Client: The target is the sulfurtransferase TusD: MRFAIVVTGPAYGTQQASSAFQFAQALIAEGHELSSVFFYREGVYNANQLTSPASDEFDLVRGWQQLNAQHGVALNICVAAALRRGIVDETEAGRLGLASSNLQSGFTLSGLGALAEASLTCDRVVQF

The starting minibinder is: SSRIFELLDRIEDALEGRGTDPEGAQRDARRDFEEFERLVEEAGLTDKLAVLIAFIRDLMRSA

Folding the sequences together gives this model.
């Protein structure tokens, strides 16, 4: 089956994103396809490259990045939610006159069209 | 070239506040979302797009 995942919670402080990540790993291990993960609201914090968890915590930001690198999972960040929460890529940093960007590699700022496409082409869309 | 995707682009642009008339953009976004919902229902896609619809509604309430 082809899946898309929607994540609304931050990398730490709730179980939403960690549960979504565990679900993503499980469905890939069972031979299903994960086409994309769409992050909105507080979920955009999963893409903050400046996140530095404790040494005994799972590094969820880099965990997502690894799913993209190893399995080609699209990691789509709602641009509106990201910009509002201080998550920017190089393009938006340049446009906004910021000194640097903080979007973790493997993530892409995206829009409502990406979620619509995932919703129309996947067998299941699971929200966390 | 779906009208649905065209409306999504217009809604997204309005919600991002990229124009010079924020109140006019908000009215236009509400109108475009109503048309988007109508087209989704006519196409029988309400269940498939339920997450997206809820997301857009939430953004419009927050704006």
């Amino acid at each position: 089956m082809r899946f898309a995942i929607v994540v609304t919670g931050p990398a730490y402080g709730t179980q939403q994103a960690s549960s979504a990540f565990q679900f993503a790993q499980a469905l890939i291990a069972e031979g299903h396809e994960l086409s994309s993960v769409f992050f909105y609201r507080e979920g955009v914090y999963n893409a903050n490259q400046l996140t530095s968890p404790a040494s005994d915590e799972f590094d969820l930001v880099r965990g997502w990045q690894q799913l993209n690198a190893q399995h080609g999972v699209a990691l789509n960040i709602c641009v509106a939610a990201a910009l509002r929460r201080g998550i920017v890529d190089e393009t938006e940093a340049g446009r906004l006159g910021l000194a640097s960007s903080n979007l973790q590699s493997g993530f892409t700022l995206s829009g409502l069209g990406a979620l619509a496409e995932a919703s129309l082409t996947c067998d299941r869309v699971v929200q966390f | 070239s779906s009208r649905i995707f065209e409306l999504l682009d217009r809604i997204e642009d309005a919600l991002e506040g990229r124009g010079t008339d924020p109140e006019g953009a908000q009215r236009d976004a509400r109108r475009d979302f109503e048309e988007f919902e109508r087209l989704v229902e006519e196409a029988g896609l309400t269940d498939k797009l339920a997450v997206l619809i809820a997301f857009i509604r939430d953004l419009m309430r927050s704006a």

Consultant: Every structure and binding outcome here is predicted, and none is measured.

Client: Does valine in place of the binder's Ile56 weaken binding?

Consultant: No, predicted binding is about the same, so the parent sequence stays. Ile56, in helix 3, rests against the target's Leu112. The shorter valine hardly reaches it, a loss that seems tolerable.

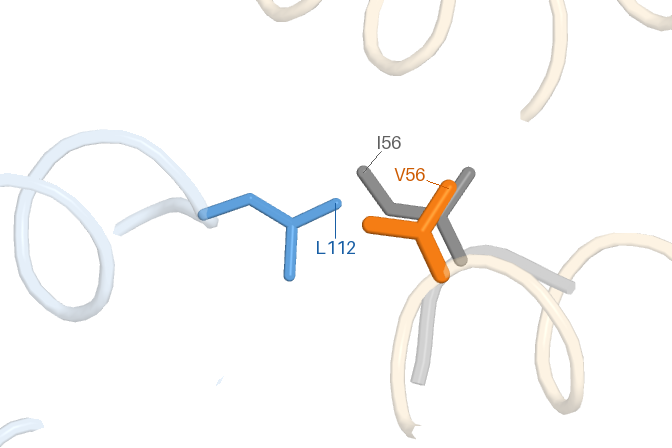
Valine (orange) in place of Ile56 (gray), with the target's Leu112 (blue). Dashes in these pictures mark polar contacts in a single prediction; the text goes by what most predictions agree on, which may be fewer bonds.

Client: Say whether arginine in place of Asp58 hurts or helps.

Consultant: Neither, in the prediction, so Asp58 stays. This helix 3 aspartate forms a salt bridge with the target's Arg41, while arginine only grazes the target's Gln127. The bridge appears dispensable.

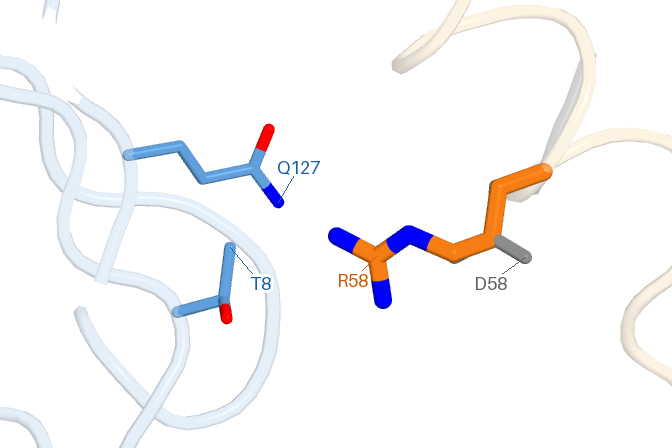
Arginine in place of Asp58, the old binder overlaid on the new pose, with the target's Thr8 and Gln127.

Client: Is aspartate in place of Glu12 an improvement or a regression?

Consultant: A predicted improvement, and it enters the parent sequence. Both residues sit in helix 1 against the target's Gly111 and Leu112, but aspartate adds a hydrogen bond to the Leu112 backbone. The shorter acid probably fits more neatly there.

Elsewhere, the binder's Ile11 meets the target's Leu112, and its Arg18 reaches the target's Glu92 and Arg95, while its Glu16 leaves the target's Ala80.

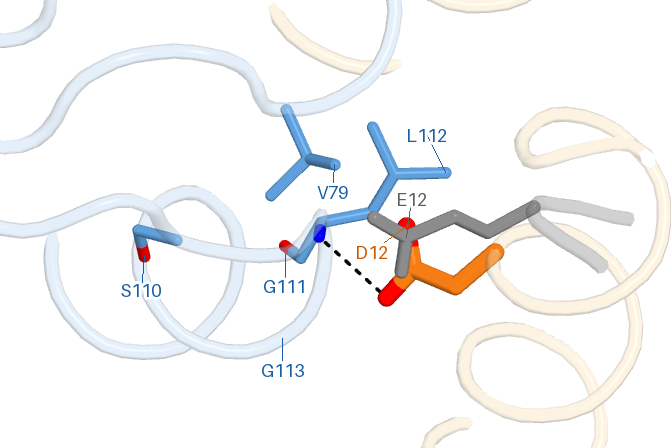
Aspartate in place of Glu12, with the target's Gly111, Leu112 and Gly113.

Client: How would you class valine in place of Glu16: stronger, weaker or unchanged?

Consultant: Far stronger, as modelled, and this variant becomes the parent sequence. At the end of helix 1, glutamate touches the target's Val79. Valine nestles against the target's Val79, Ala80 and Leu83, a nonpolar patch that plausibly suits it better than a charge.

The binder's backbone at Val16 and Gly17 also gains hydrogen bonds to the target's Arg95, and its Leu15 and Leu59 settle onto the target's Ala80.

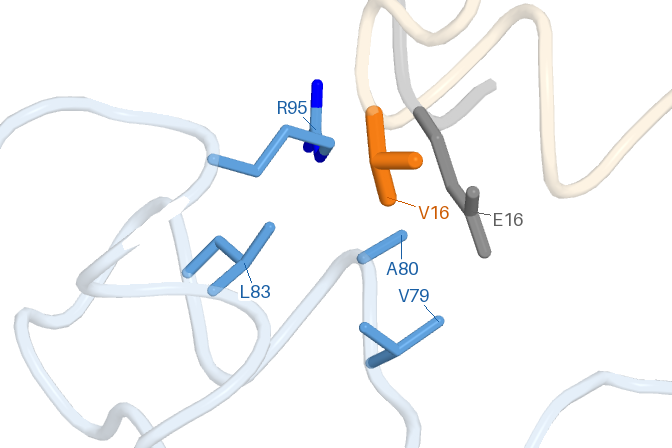
Valine in place of Glu16, with the target's Val79, Ala80, Leu83 and Arg95.

Client: Does proline in place of Arg18 make a weaker binder?

Consultant: Yes, it is predicted to be weaker, so Arg18 stays. This loop arginine forms a salt bridge with the target's Glu92 and lies against the target's Arg95, despite their like charges. Proline makes no lasting contact, and the neighbouring backbone hydrogen bonds to Arg95 disappear, perhaps because its rigid ring reshapes the loop.

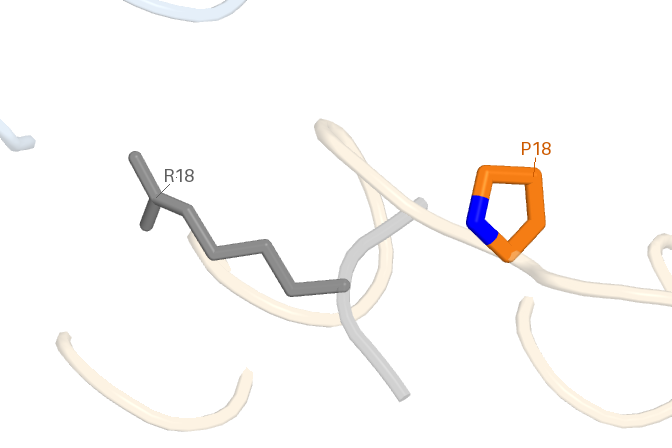
Proline in place of Arg18, the old binder overlaid on the new pose.

Client: Does glutamine in place of Ser62 hurt or help?

Consultant: Neither, by prediction, and serine is kept. Both hydrogen-bond to the target's Arg84 from the end of helix 3, so extra length seems to add nothing.

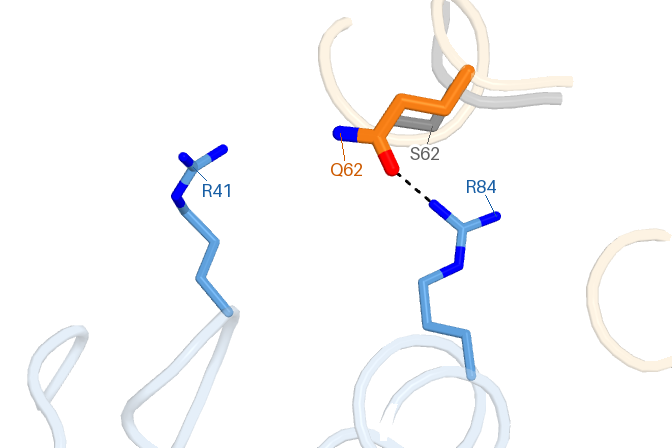
Glutamine in place of Ser62, with the target's Arg41 and Arg84.

Client: Is glutamate in place of Asp58 a step forward or back?

Consultant: Neither; its computed binding is on par, and Asp58 remains. Either acid lies against the target's Tyr40, hydrogen-bonds to it and pairs with the target's Arg41. The binder's Phe55 loses touch with the target's Phe38, at no evident cost.

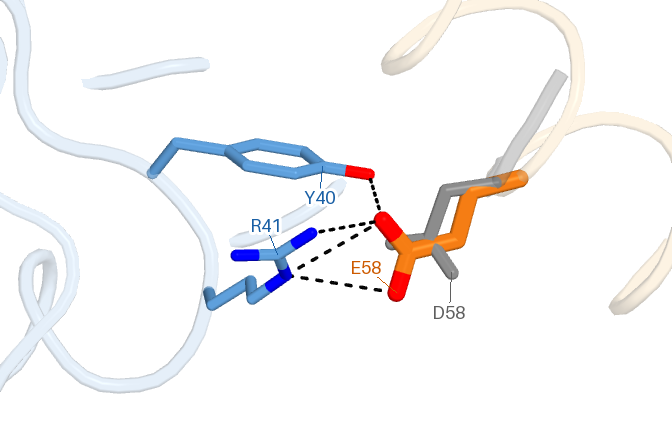
Glutamate in place of Asp58, with the target's Tyr40 and Arg41.

Client: Sort arginine in place of Lys48: stronger, weaker or unchanged.

Consultant: Unchanged in the model, so lysine stays. Both lean on the target's Leu120 from helix 3. Arginine adds hydrogen bonds to the target's backbone at Ser119 and Cys122, and the contacts don't explain why these bring no gain.

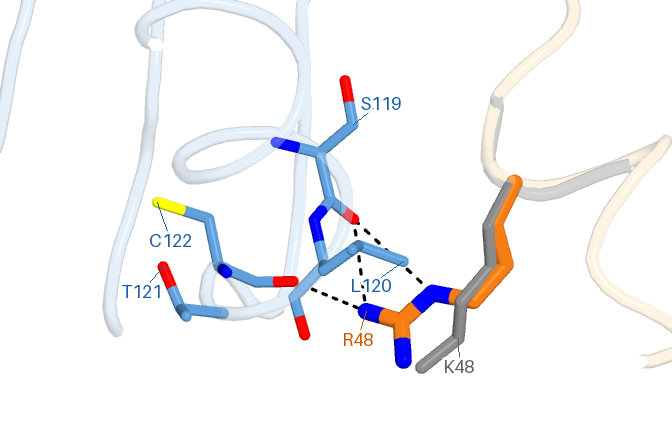
Arginine in place of Lys48, with the target's Ser119, Leu120 and Cys122.

Client: Does asparagine in place of Ala63 weaken binding?

Consultant: No, expected binding is much the same, and alanine remains. This terminal residue has no stable contact as alanine. Asparagine gains a backbone hydrogen bond with the target's Arg85, which may be worth little at a flexible chain end.

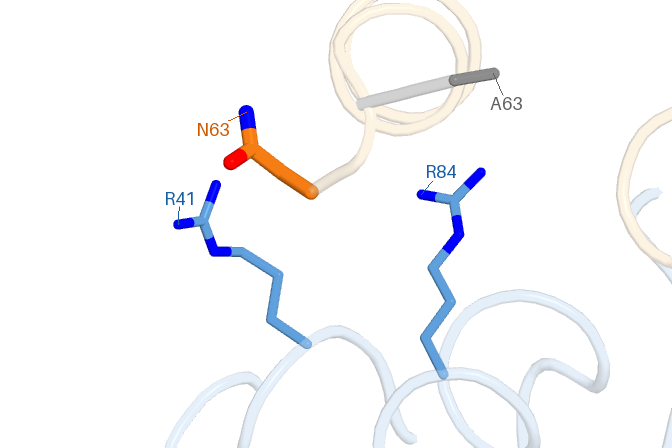
Asparagine in place of Ala63, the old binder overlaid on the new pose, with the target's Arg41 and Arg84.

Client: Say whether glutamate in place of Asp12 hurts or helps, now that Val16 is present.

Consultant: It hurts predicted binding, so Asp12 stays. This time glutamate does hydrogen-bond to the backbone of the target's Leu112, but it trades packing against that residue for the target's Val79. The binder's Phe55 also leaves the target's Phe38. Aspartate's advantage therefore seems to involve its compact fit, beyond the hydrogen bond alone.

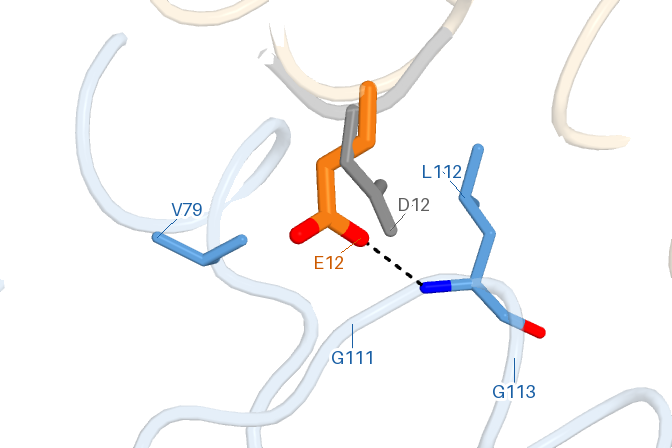
Glutamate in place of Asp12, with the target's Val79, Gly111 and Leu112.

Client: Is tyrosine in place of Arg18 an improvement or a regression?

Consultant: A large predicted regression, and the change is dropped. Tyrosine still lies against the target's Arg95, but offers the target's Glu92 a hydrogen bond instead of a salt bridge. The binder's Val16 loses its contact with the target's Leu83 and its backbone bond to Arg95, and the binder's Leu15 leaves the target's Ala80. Taken with proline, this suggests that arginine's charge pairing holds the whole stretch in position.

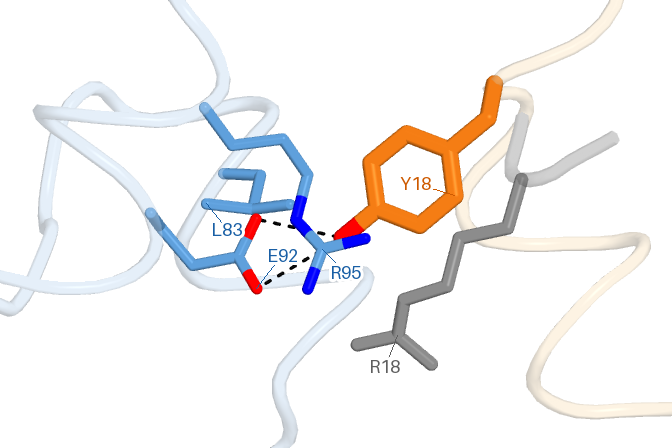
Tyrosine in place of Arg18, the old binder overlaid on the new pose, with the target's Leu83, Glu92 and Arg95.

Client: Where does glutamate in place of Ser62 fall: stronger, weaker or unchanged?

Consultant: Unchanged, as computed, so serine stays. Its hydrogen bond gives way to salt bridges with the target's Arg84 and Arg85. Competition from water may cancel their benefit.

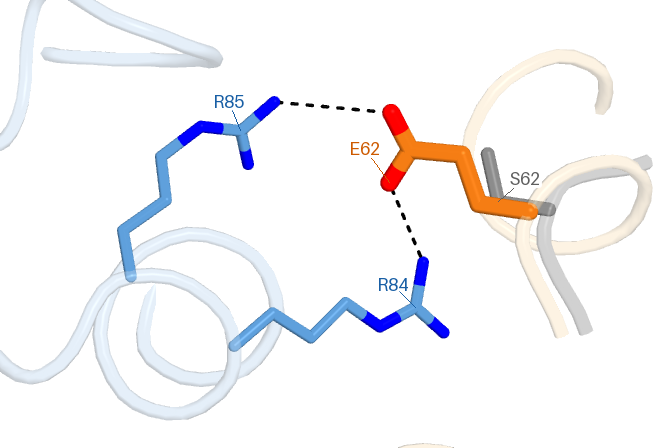
Glutamate in place of Ser62, with the target's Arg84 and Arg85.

Client: Does leucine in place of Phe5 make a weaker binder?

Consultant: Yes, weaker in the prediction, and Phe5 is retained. Its ring extends from helix 1 across the target's Gly113, Ala116, Glu117 and Leu120. Leucine only brushes Gly113 and Ala116, and is probably too small to cover this face of the target's helix.

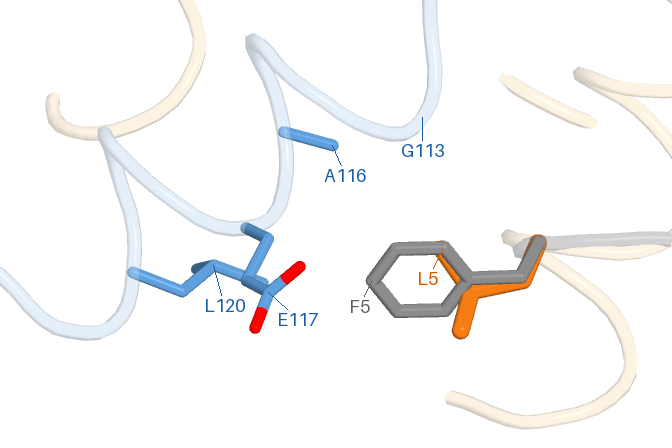
Leucine in place of Phe5, with the target's Gly113, Ala116, Glu117 and Leu120.

Client: Does aspartate in place of Ser62 help or hurt?

Consultant: Neither, as modelled, so the parent sequence stands. Aspartate loses the hydrogen bond to the target's Arg84 and scarcely contacts it. Alongside glutamine and glutamate, that suggests this position contributes little.

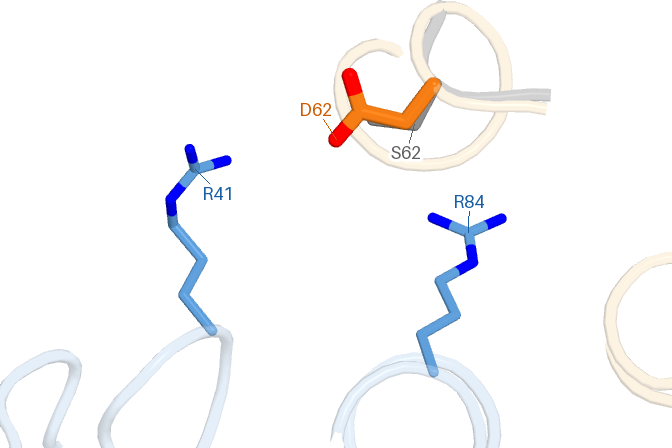
Aspartate in place of Ser62, with the target's Arg41 and Arg84.

Client: Is glutamine in place of Leu59 better or worse than the parent sequence?

Consultant: Far worse in predicted binding, so leucine stays. From helix 3, Leu59 presses against the target's Tyr40 and Ala80, whereas glutamine merely skims the target's Arg84. The binder's Leu15 and Val16 also lose the target's Ala80 and Val79, respectively. A polar amide likely suits this hydrophobic spot poorly and loosens the packing around it.

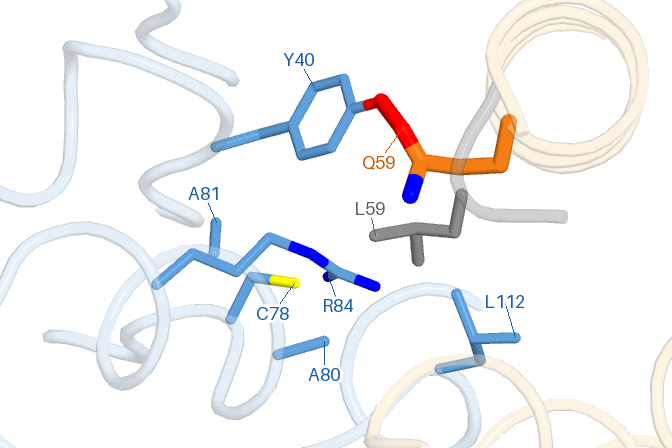
Glutamine in place of Leu59, with the target's Tyr40, Ala80 and Arg84.

Client: Class isoleucine in place of Asp12 as stronger, weaker or unchanged.

Consultant: Far weaker, by prediction, and Asp12 is kept. Isoleucine still touches the target's Leu112, but its side chain cannot hydrogen-bond to that backbone, and contact with the target's Gly111 goes. The binder's Phe5 also comes away from the target's Gly113, Ala116 and Glu117, so the branched side chain may displace helix 1.

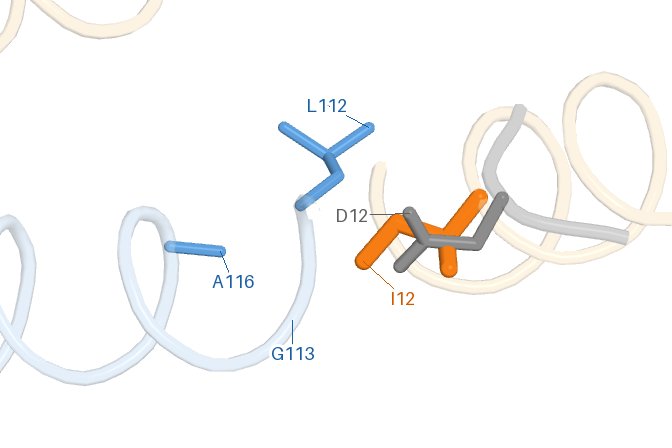
Isoleucine in place of Asp12, the old binder overlaid on the new pose, with the target's Leu112, Gly113 and Ala116.

Client: Which design is best overall?

Consultant: The one with aspartate in place of Glu12 and valine in place of Glu16. It is predicted to bind far better than the start, and its interface is modelled with confidence.

Its sequence is: SSRIFELLDRIDDALVGRGTDPEGAQRDARRDFEEFERLVEEAGLTDKLAVLIAFIRDLMRSA

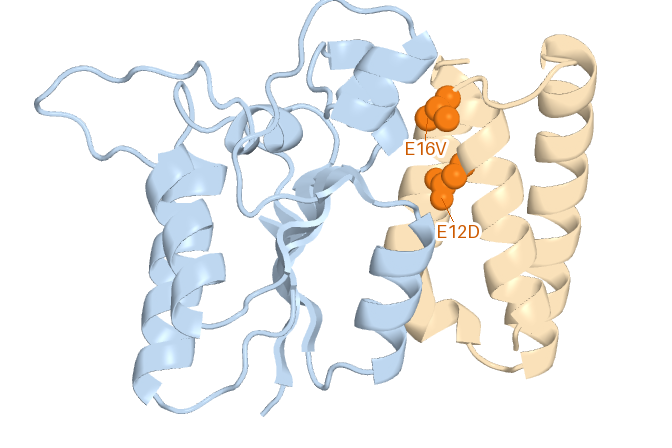
The final complex, with the target pale blue, the binder pale orange, and the binder's changed side chains, Asp12 and Val16, as orange spheres.

Client: What does this target want from a binder?

Consultant: The predictions favor hydrophobic packing supported by well-placed polar contacts. On the nonpolar side, that means valine at binder position 16 for the target's Val79, Ala80 and Leu83, leucine at 59 for the target's Tyr40 and Ala80, and a broad aromatic ring at 5 for the target's helix around Ala116. The binder's Leu8, Leu49, Leu52 and Phe55 also line the interface, though no variant tests them.

Among polar residues, they favor a short aspartate at binder position 12 against the backbone of the target's Leu112, and arginine at 18 beside the target's Glu92. Binder positions 48, 56, 58, 62 and 63 tolerate the changes tried without predicted gain, even where hydrogen bonds or salt bridges are added.

The predictions argue against shrinking the binder's Phe5, lengthening Asp12 or putting proline at 18, and most strongly against isoleucine at 12, glutamate at 16, tyrosine at 18 and a polar amide at 59.